# Designing a minibinder against toxin RelG

The target was toxin RelG from Aminivibrio.

Target sequence: MSPTYSVSIKKDAVKAIAAFDRTYQRRIAEVLRTLASDPRPRGCAPLKGIPDTWRVRVGDIRIVYEINDSVLLVHVVRIAHRRDVCRKL

Starting binder sequence: SEEEREELLEALNELREKYGDEIADEASDMAGYLVDNLGVDVKAVTAIVRKNLADSPEAVLEGLKEAAEAARQ

The predicted pose of the binder on its target:
Amino acid sequence: MSPTYSVSIKKDAVKAIAAFDRTYQRRIAEVLRTLASDPRPRGCAPLKGIPDTWRVRVGDIRIVYEINDSVLLVHVVRIAHRRDVCRKL
Amino acid sequence: SEEEREELLEALNELREKYGDEIADEASDMAGYLVDNLGVDVKAVTAIVRKNLADSPEAVLEGLKEAAEAARQ
Repeated sequence: MSPTYSVSIKKDAVKAIAAFDRTYQRRIAEVLRTLASDPRPRGCAPLKGIPDTWRVRVGDIRIVYEINDSVLLVHVVRIAHRRDVCRKL
Repeated sequence: SEEEREELLEALNELREKYGDEIADEASDMAGYLVDNLGVDVKAVTAIVRKNLADSPEAVLEGLKEAAEAARQ
């Protein structure tokens, strides 16, 4: 029996989801549900050099998240389009 | 500024043309995380990419990793 992770989403990542069209919003939501039961799905990769941080791709969207296996927590820290490199200026 | 963001995109596109999509996508994910999540100055990230671009793709990624480590302290 696989453990279930709690998935939390950083405020800025929630805002980013709202900016995508509904098709992407639904696809993102499905991937986030999957992370609760499988935080390292096929196609995920670590963010090199950054501890406990992973990314998964949904088409052109990147979901960056942190995993804490000790407390079964997935914390989504960034959701962005491949071509939208940064939002803070 | 939007101009600073465009300069970063241009640097990442140069990386893509020189070393391919996989390296450029990886650098873009790291660059976005540095700027948006760690608050690193966009111009500093651009400089790291451009400074190391001619050396190797590994040098670019290592520079971005070092910036992330510094910002987390």

All structures and binding effects described here were computed, and only experiments could confirm them.

## Helix 2 and its surroundings

Step 1 combined R16K in binder helix 1 with G32I in helix 2, and was predicted to impair binding. R16 had lain near the like-charged target R82, and lysine kept that charge. The backbone of G32 had hydrogen-bonded to target R78, where a branched side chain may have caused crowding. The variant could not be placed reliably on the target, and neither replacement could be blamed individually.

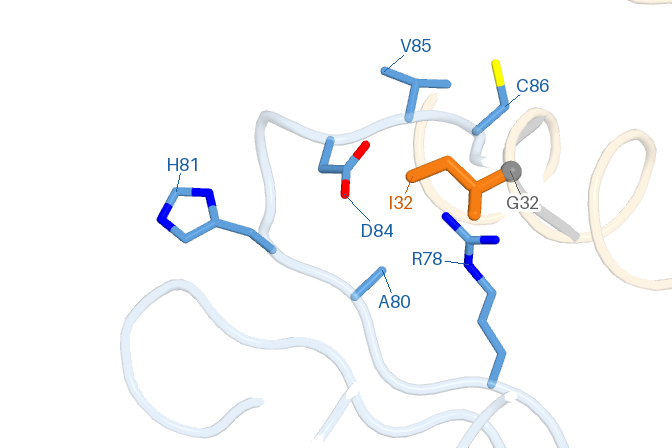
G32I is shown with the variant laid onto the earlier design's pose near target R78, V85 and C86, with the old side chain gray, the new one orange and target residues blue. Dashes in these pictures mark polar contacts in a single prediction; the text follows the consensus of the predictions, so the two can differ.

Step 2, I23W in helix 2, was predicted to be neutral. Isoleucine had made no consistent contact, and tryptophan only grazed target K48, so the added bulk apparently found little to cover. The starting design remained the running best.

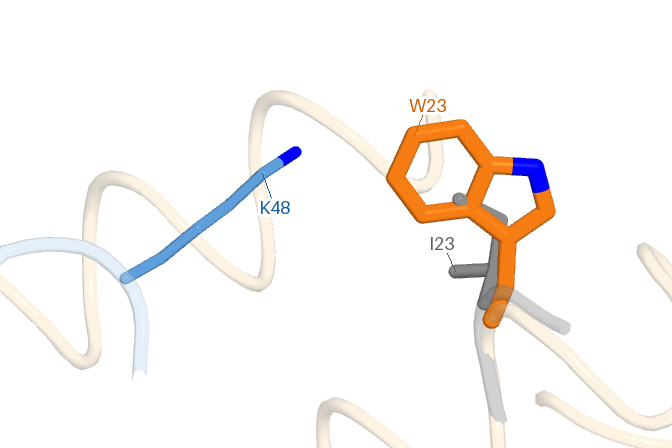
I23W is shown beside target K48.

With D25Q and G32V in step 3, predicted affinity fell sharply. Glutamine removed the charge that had paired binder D25 with target R62 and R82, while valine put a branched group at the glycine that bonded to target R78. Either could have mattered, and no dependable model of the complex emerged. Both were discarded.

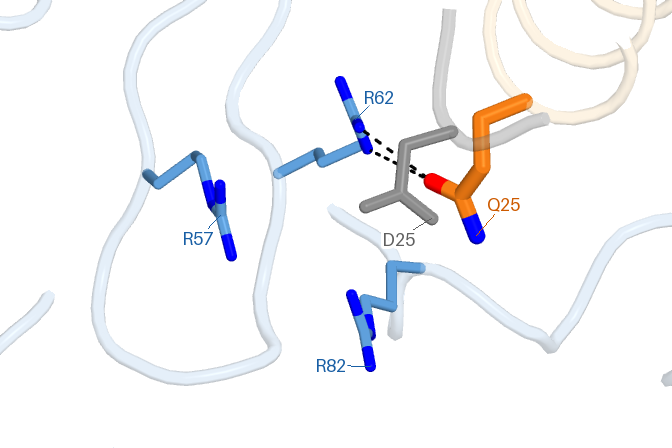
D25Q is shown with target R57, R62 and R82.

Step 4, D36L, was predicted to be deleterious. This helix 2 aspartate had formed a salt bridge with target R78, rested against C86 and hydrogen-bonded with K88. Leucine is similar in size but has no charge or side-chain hydrogen bonding. That loss was a plausible cause, although the variant's position on the target was uncertain.

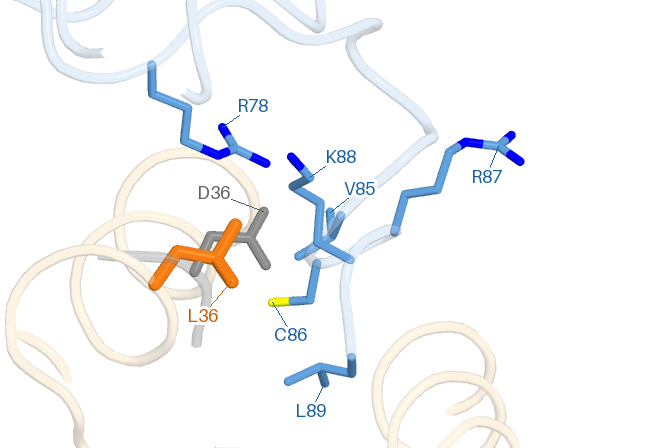
D36L is shown with target R78 and residues V85 to L89.

Y33F, in step 5, was predicted to be tolerated. The binder's tyrosine had sat against a hydrophobic patch of target L47, I50, V64 and V77. Phenylalanine kept these contacts and also reached target T53, suggesting that the ring mattered more than its hydroxyl. With no predicted gain, tyrosine stayed.

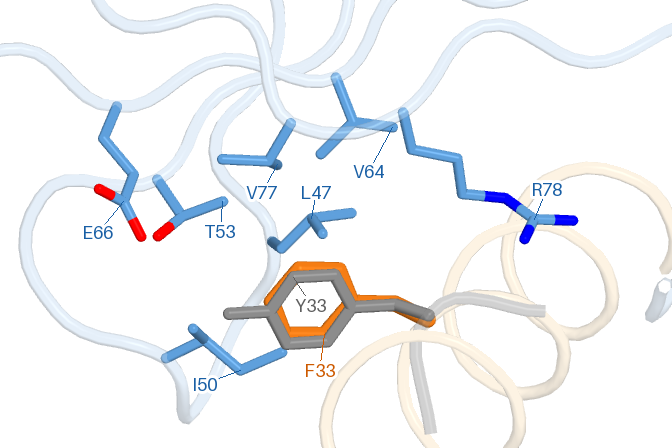
Y33F is shown among target L47, I50, T53, V64 and V77.

## The binder's N-terminus and the target's tail

Step 6, E2Q at the start of helix 1, left predicted affinity essentially unchanged. Glutamate had only brushed target L89, and glutamine made no lasting contact. The charge seemed unimportant at this peripheral position, and the replacement was not kept.

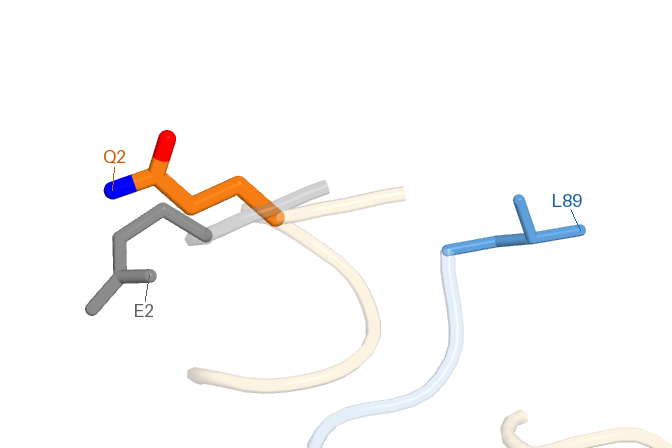
E2Q is shown near target L89.

In step 7, S1E was predicted to be neutral. The binder's first residue made only glancing contact with target L89 as either serine or glutamate. A salt bridge appeared between binder R5 and target D84, but brought no clear predicted benefit, so S1 remained.

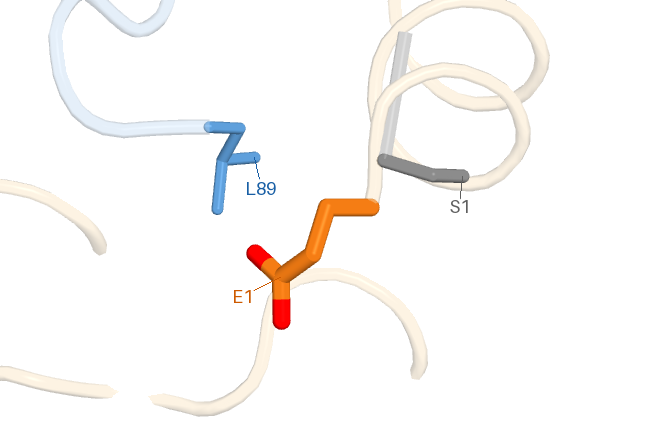
S1E is shown near target L89.

Step 8, R5Y in helix 1, was predicted to improve binding. Arginine had hydrogen-bonded to the backbone of target C86 and lain against C86 and L89. Tyrosine instead bonded to the backbone of V85 and rested against C86 and K88. A ring with a polar tip may suit this stretch of exposed backbone, and removing a positive charge may help beside so basic a tail.

Binder D36 lost a backbone hydrogen bond to target K88, and binder V42 lost contact with target L89. The variant nevertheless became the running best.

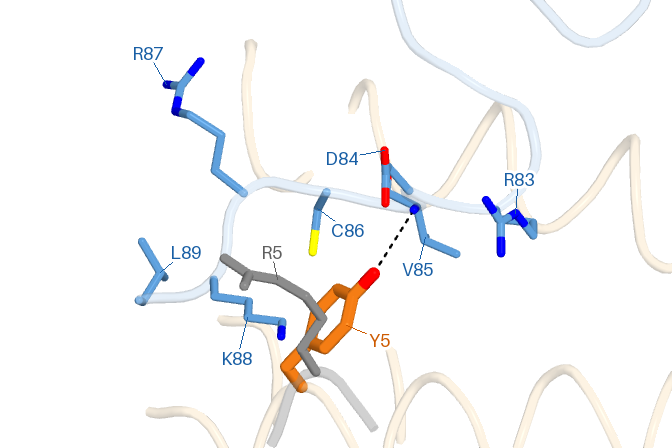
R5Y is shown against target residues R83 to L89.

## The arginine cluster and the K48 loop

D25E, in step 9, came out level with the running best in the prediction. The longer acid kept the salt bridges to target R62 and R82, although binder D29 lost its pairing with R62. These flexible arginines apparently accommodated either length, and the replacement was not adopted at this point.

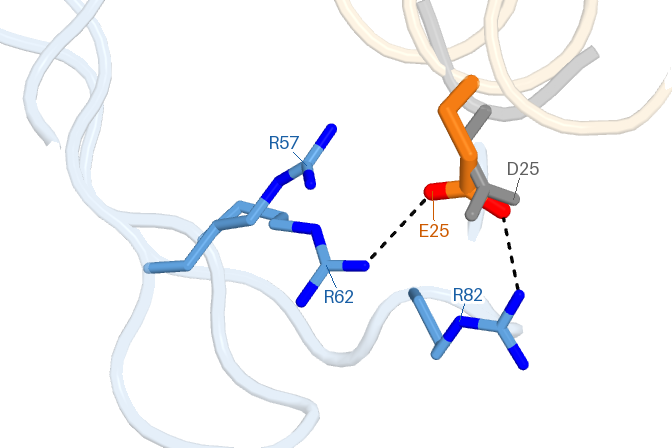
D25E is shown with target R57, R62 and R82.

Step 10 paired D25E with M30T, also in helix 2, and came out ahead in the prediction. E25 again paired with target R62 and R82. Methionine had scarcely reached target K48, whereas threonine hydrogen-bonded to its backbone and nestled against I50, as suits a short side chain bearing both a hydroxyl and a methyl group.

Because D25E alone had been predicted to be neutral, M30T was the likely source of the gain, though it was never tried alone. Binder D29 again lost target R62, and binder A68 lost target I50. Both replacements entered the running best.

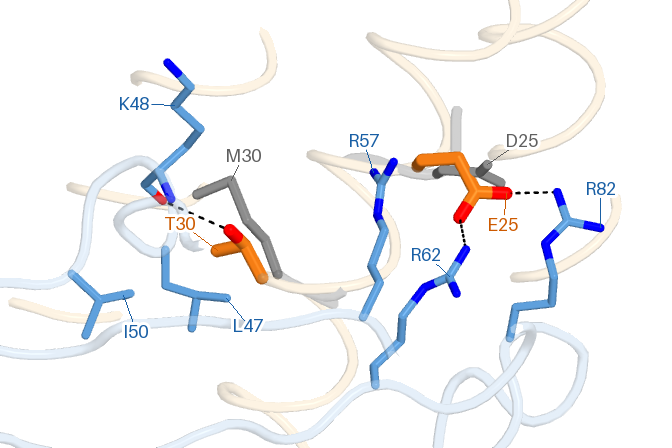
D25E and M30T are shown with target K48, I50, R57, R62 and R82.

Step 11, E22M, was predicted to be severely damaging. This helix 2 glutamate had formed a salt bridge with target R57, which uncharged methionine could not reproduce. The variant had no well-defined modelled position on the target, but the result suggested that the arginine cluster needed an acidic partner here. E22 stayed.

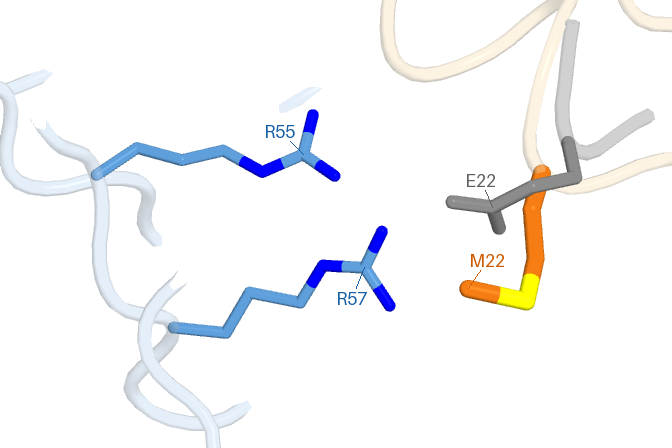
E22M is shown with target R55 and R57.

With L61W in step 12, predicted affinity rose greatly. Both leucine and tryptophan at this helix 4 position lay against target K48, but a broad aromatic face can cover more of a lysine's hydrocarbon chain and interact favorably with its charge.

The effect may also have been indirect. Binder E22 gained a salt bridge to target R55, binder D29 gained one to target R57, and binder Y5 settled against target V85, while binder Y33 lost a hydrogen bond to target E66. This variant became the running best.

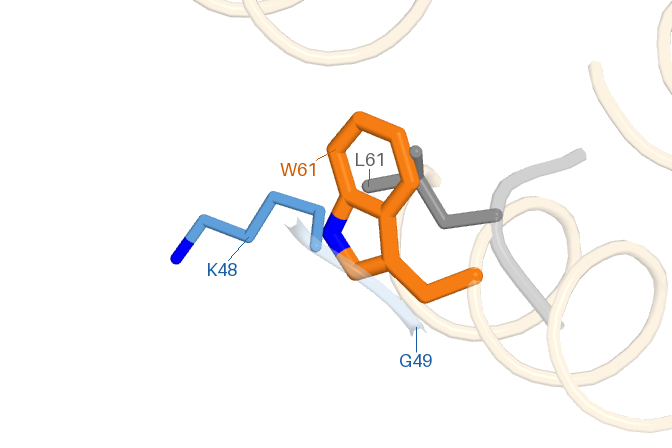
L61W is shown beside target K48 and G49.

## Helix 4 and the anchors on the tail

Step 13, R72E near the end of helix 4, was predicted to be tolerated. Arginine had formed a salt bridge with target D52, whereas glutamate made no persistent contact. Binder Y5 also lost its hydrogen bond to the backbone of target R83. The salt bridge probably contributed little at the edge of the interface, but with no predicted gain, R72 was retained.

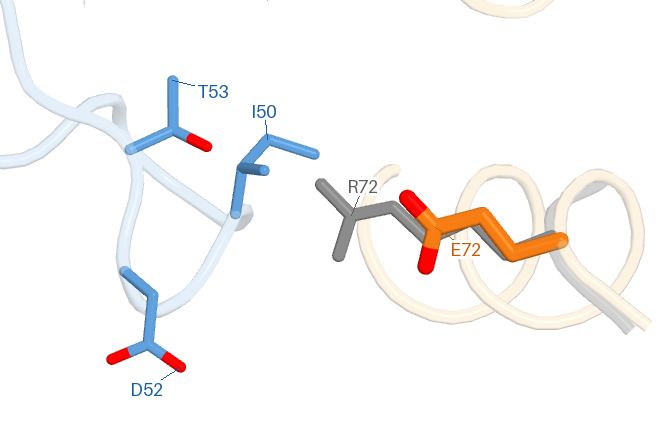
R72E is shown with target I50, D52 and T53.

Step 14 combined Y5M with K65R and came out behind in the prediction. Methionine touched target C86 and L89 but lacked tyrosine's hydrogen bonds to the backbone of R83 and V85. In helix 4, arginine lay against target G49 much as lysine had.

Binder E22 also lost its salt bridge to target R55, and binder D36 a backbone hydrogen bond to target R87. The contacts pointed toward the loss of tyrosine, but the replacements were not tested separately, and neither was kept.

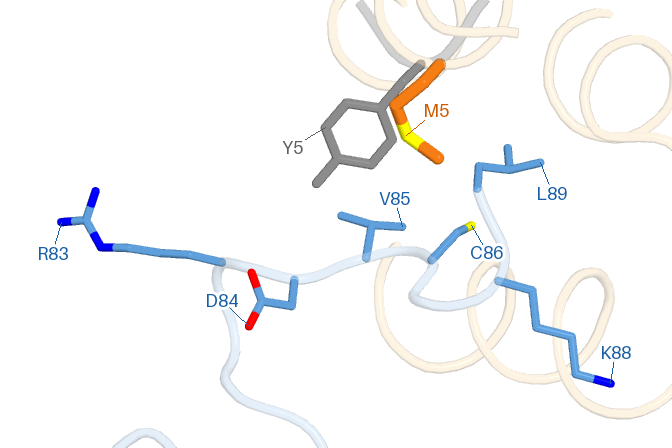
Y5M is shown against target R83, V85, C86, K88 and L89.

D36W, in step 15, was predicted to impair binding greatly. Tryptophan lay against target R78, C86, R87 and K88 and bonded to the backbone of C86. However, the aspartate's salt bridge to R78 and hydrogen bonds with R87 disappeared, and binder Y5 lost its hold on target V85 and K88.

New contacts from binder L8, Y33 and N37 did not compensate. Together with D36L, this suggested that position 36 needed its carboxylate more than extra hydrophobic surface.

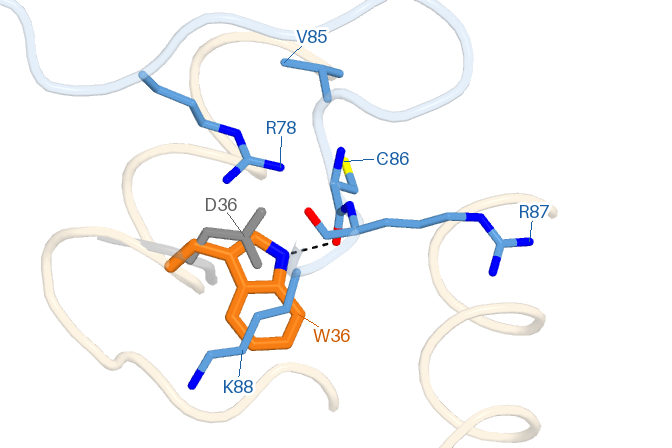
D36W is shown with target R78 and residues V85 to K88.

In step 16, K65P was predicted to be strongly deleterious. Lysine had rested against target G49, which proline hardly reached. Proline also lacks the amide hydrogen needed within a helix, so it may have distorted helix 4 near W61.

Although binder E26 gained a salt bridge to target K48, binder E22 lost target R55 and binder D29 lost R57 and R62, consistent with a wider disturbance. K65 remained.

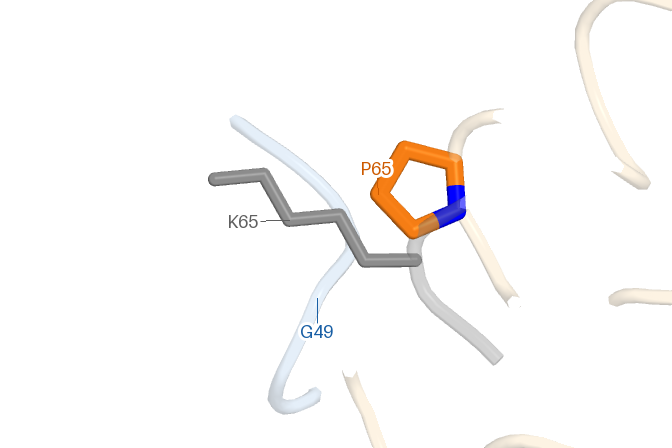
K65P is shown beside target G49.

## Side chains facing the target's basic residues

Step 17 introduced L8F in helix 1 and D29Y in helix 2, and predicted affinity fell. Phenylalanine made fuller contact with target V85 and C86 than leucine had, while binder Y5 lost its hold on target R83 and V85. Tyrosine at position 29 lay against target L47, R55 and R62 and hydrogen-bonded to R57, but gave up the aspartate's salt bridges to those arginines.

Either the lost charge or the disturbance of Y5 could have explained the result. Both replacements were dropped.

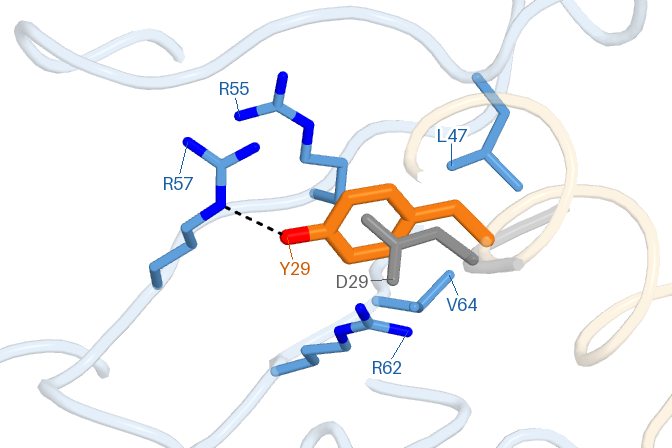
D29Y is shown with target L47, R55, R57, R62 and V64.

Step 18, W61F, was predicted to be neutral. Phenylalanine lay against target K48 as tryptophan had, suggesting that the smaller aromatic ring sufficed. Binder E26 gained a salt bridge to K48, while binder Y5 and E22 lost some contacts. Tryptophan stayed in the running best.

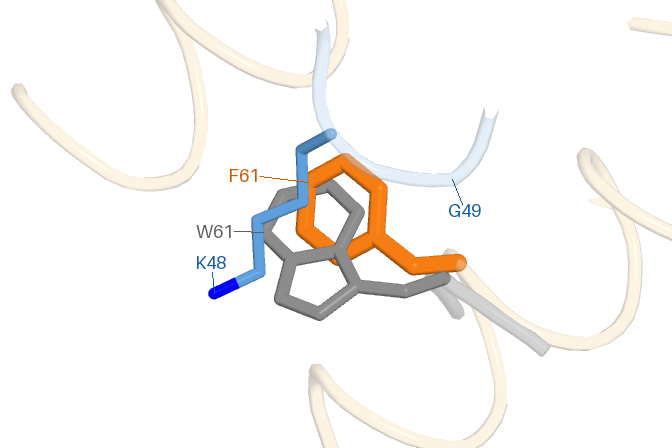
W61F is shown beside target K48 and G49.

W61S, in step 19, was predicted to be damaging. Serine only skimmed target K48 and G49. Binder E26 again paired with K48, but binder D29 lost target R57 and R62, and binder Y5 lost contact with target V85. Since both leucine and serine trailed tryptophan in the predictions while phenylalanine matched it, an aromatic ring seemed more important than hydrophobicity alone. W61 was retained.

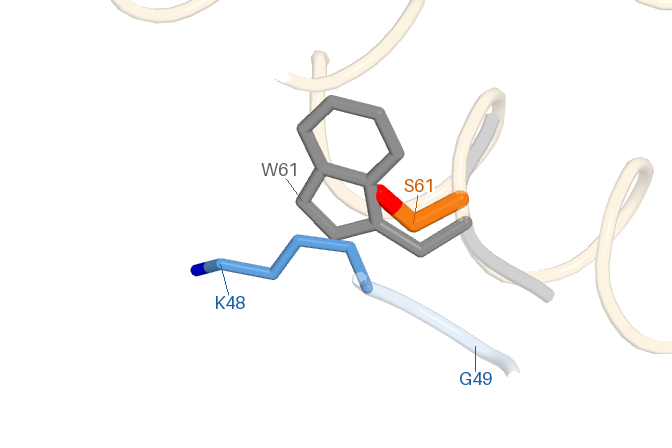
W61S is shown beside target K48 and G49.

## The resulting design

The best design overall was the one from step 12, carrying R5Y, D25E, M30T and L61W. It was predicted to bind far better than the starting design, and its interface was modelled with confidence.

Final binder sequence: SEEEYEELLEALNELREKYGDEIAEEASDTAGYLVDNLGVDVKAVTAIVRKNLADSPEAVWEGLKEAAEAARQ

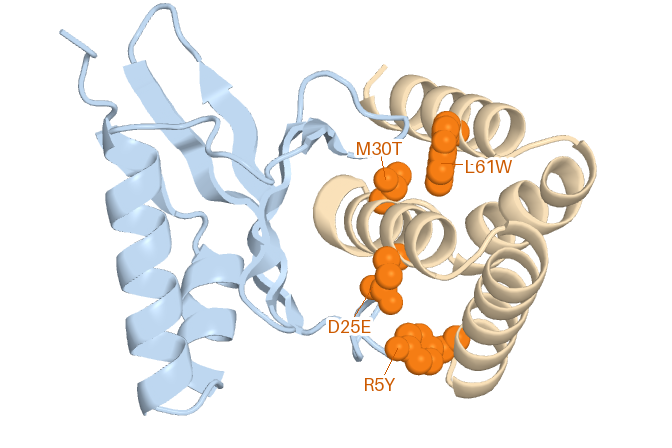
The whole final complex is shown with the target pale blue, the binder pale orange and the side chains that differ from the start as orange spheres.

## What RelG wants from a binder

The predictions favored an acidic face on helix 2, with binder positions 22, 25 and 29 meeting target R55, R57, R62 and R82, and D36 meeting R78 and the tail. The evidence was clearest at 22 and 36, where single hydrophobic replacements were predicted to be damaging. Position 25 accepted either acid, while charge removal at 25 and 29 was tested only alongside other replacements.

Around the target's K48 loop, the predictions favored an aromatic ring at binder position 61 and, most likely, threonine at 30 to reach the backbone. Either tyrosine or phenylalanine at 33 suited the hydrophobic patch of target L47, I50 and V77. Along the tail, tyrosine was preferred at binder position 5, where it combined packing with hydrogen bonds to the target's backbone. The replacements tried at 1, 2, 23 and 72 made little predicted difference.

The predictions argued against trading interface acids for hydrophobic bulk, placing proline at 65 and, less certainly, putting branched side chains in place of G32. They favored a binder that matched the target's arginines with acids and met its loops with aromatic rings and well-placed hydroxyl groups.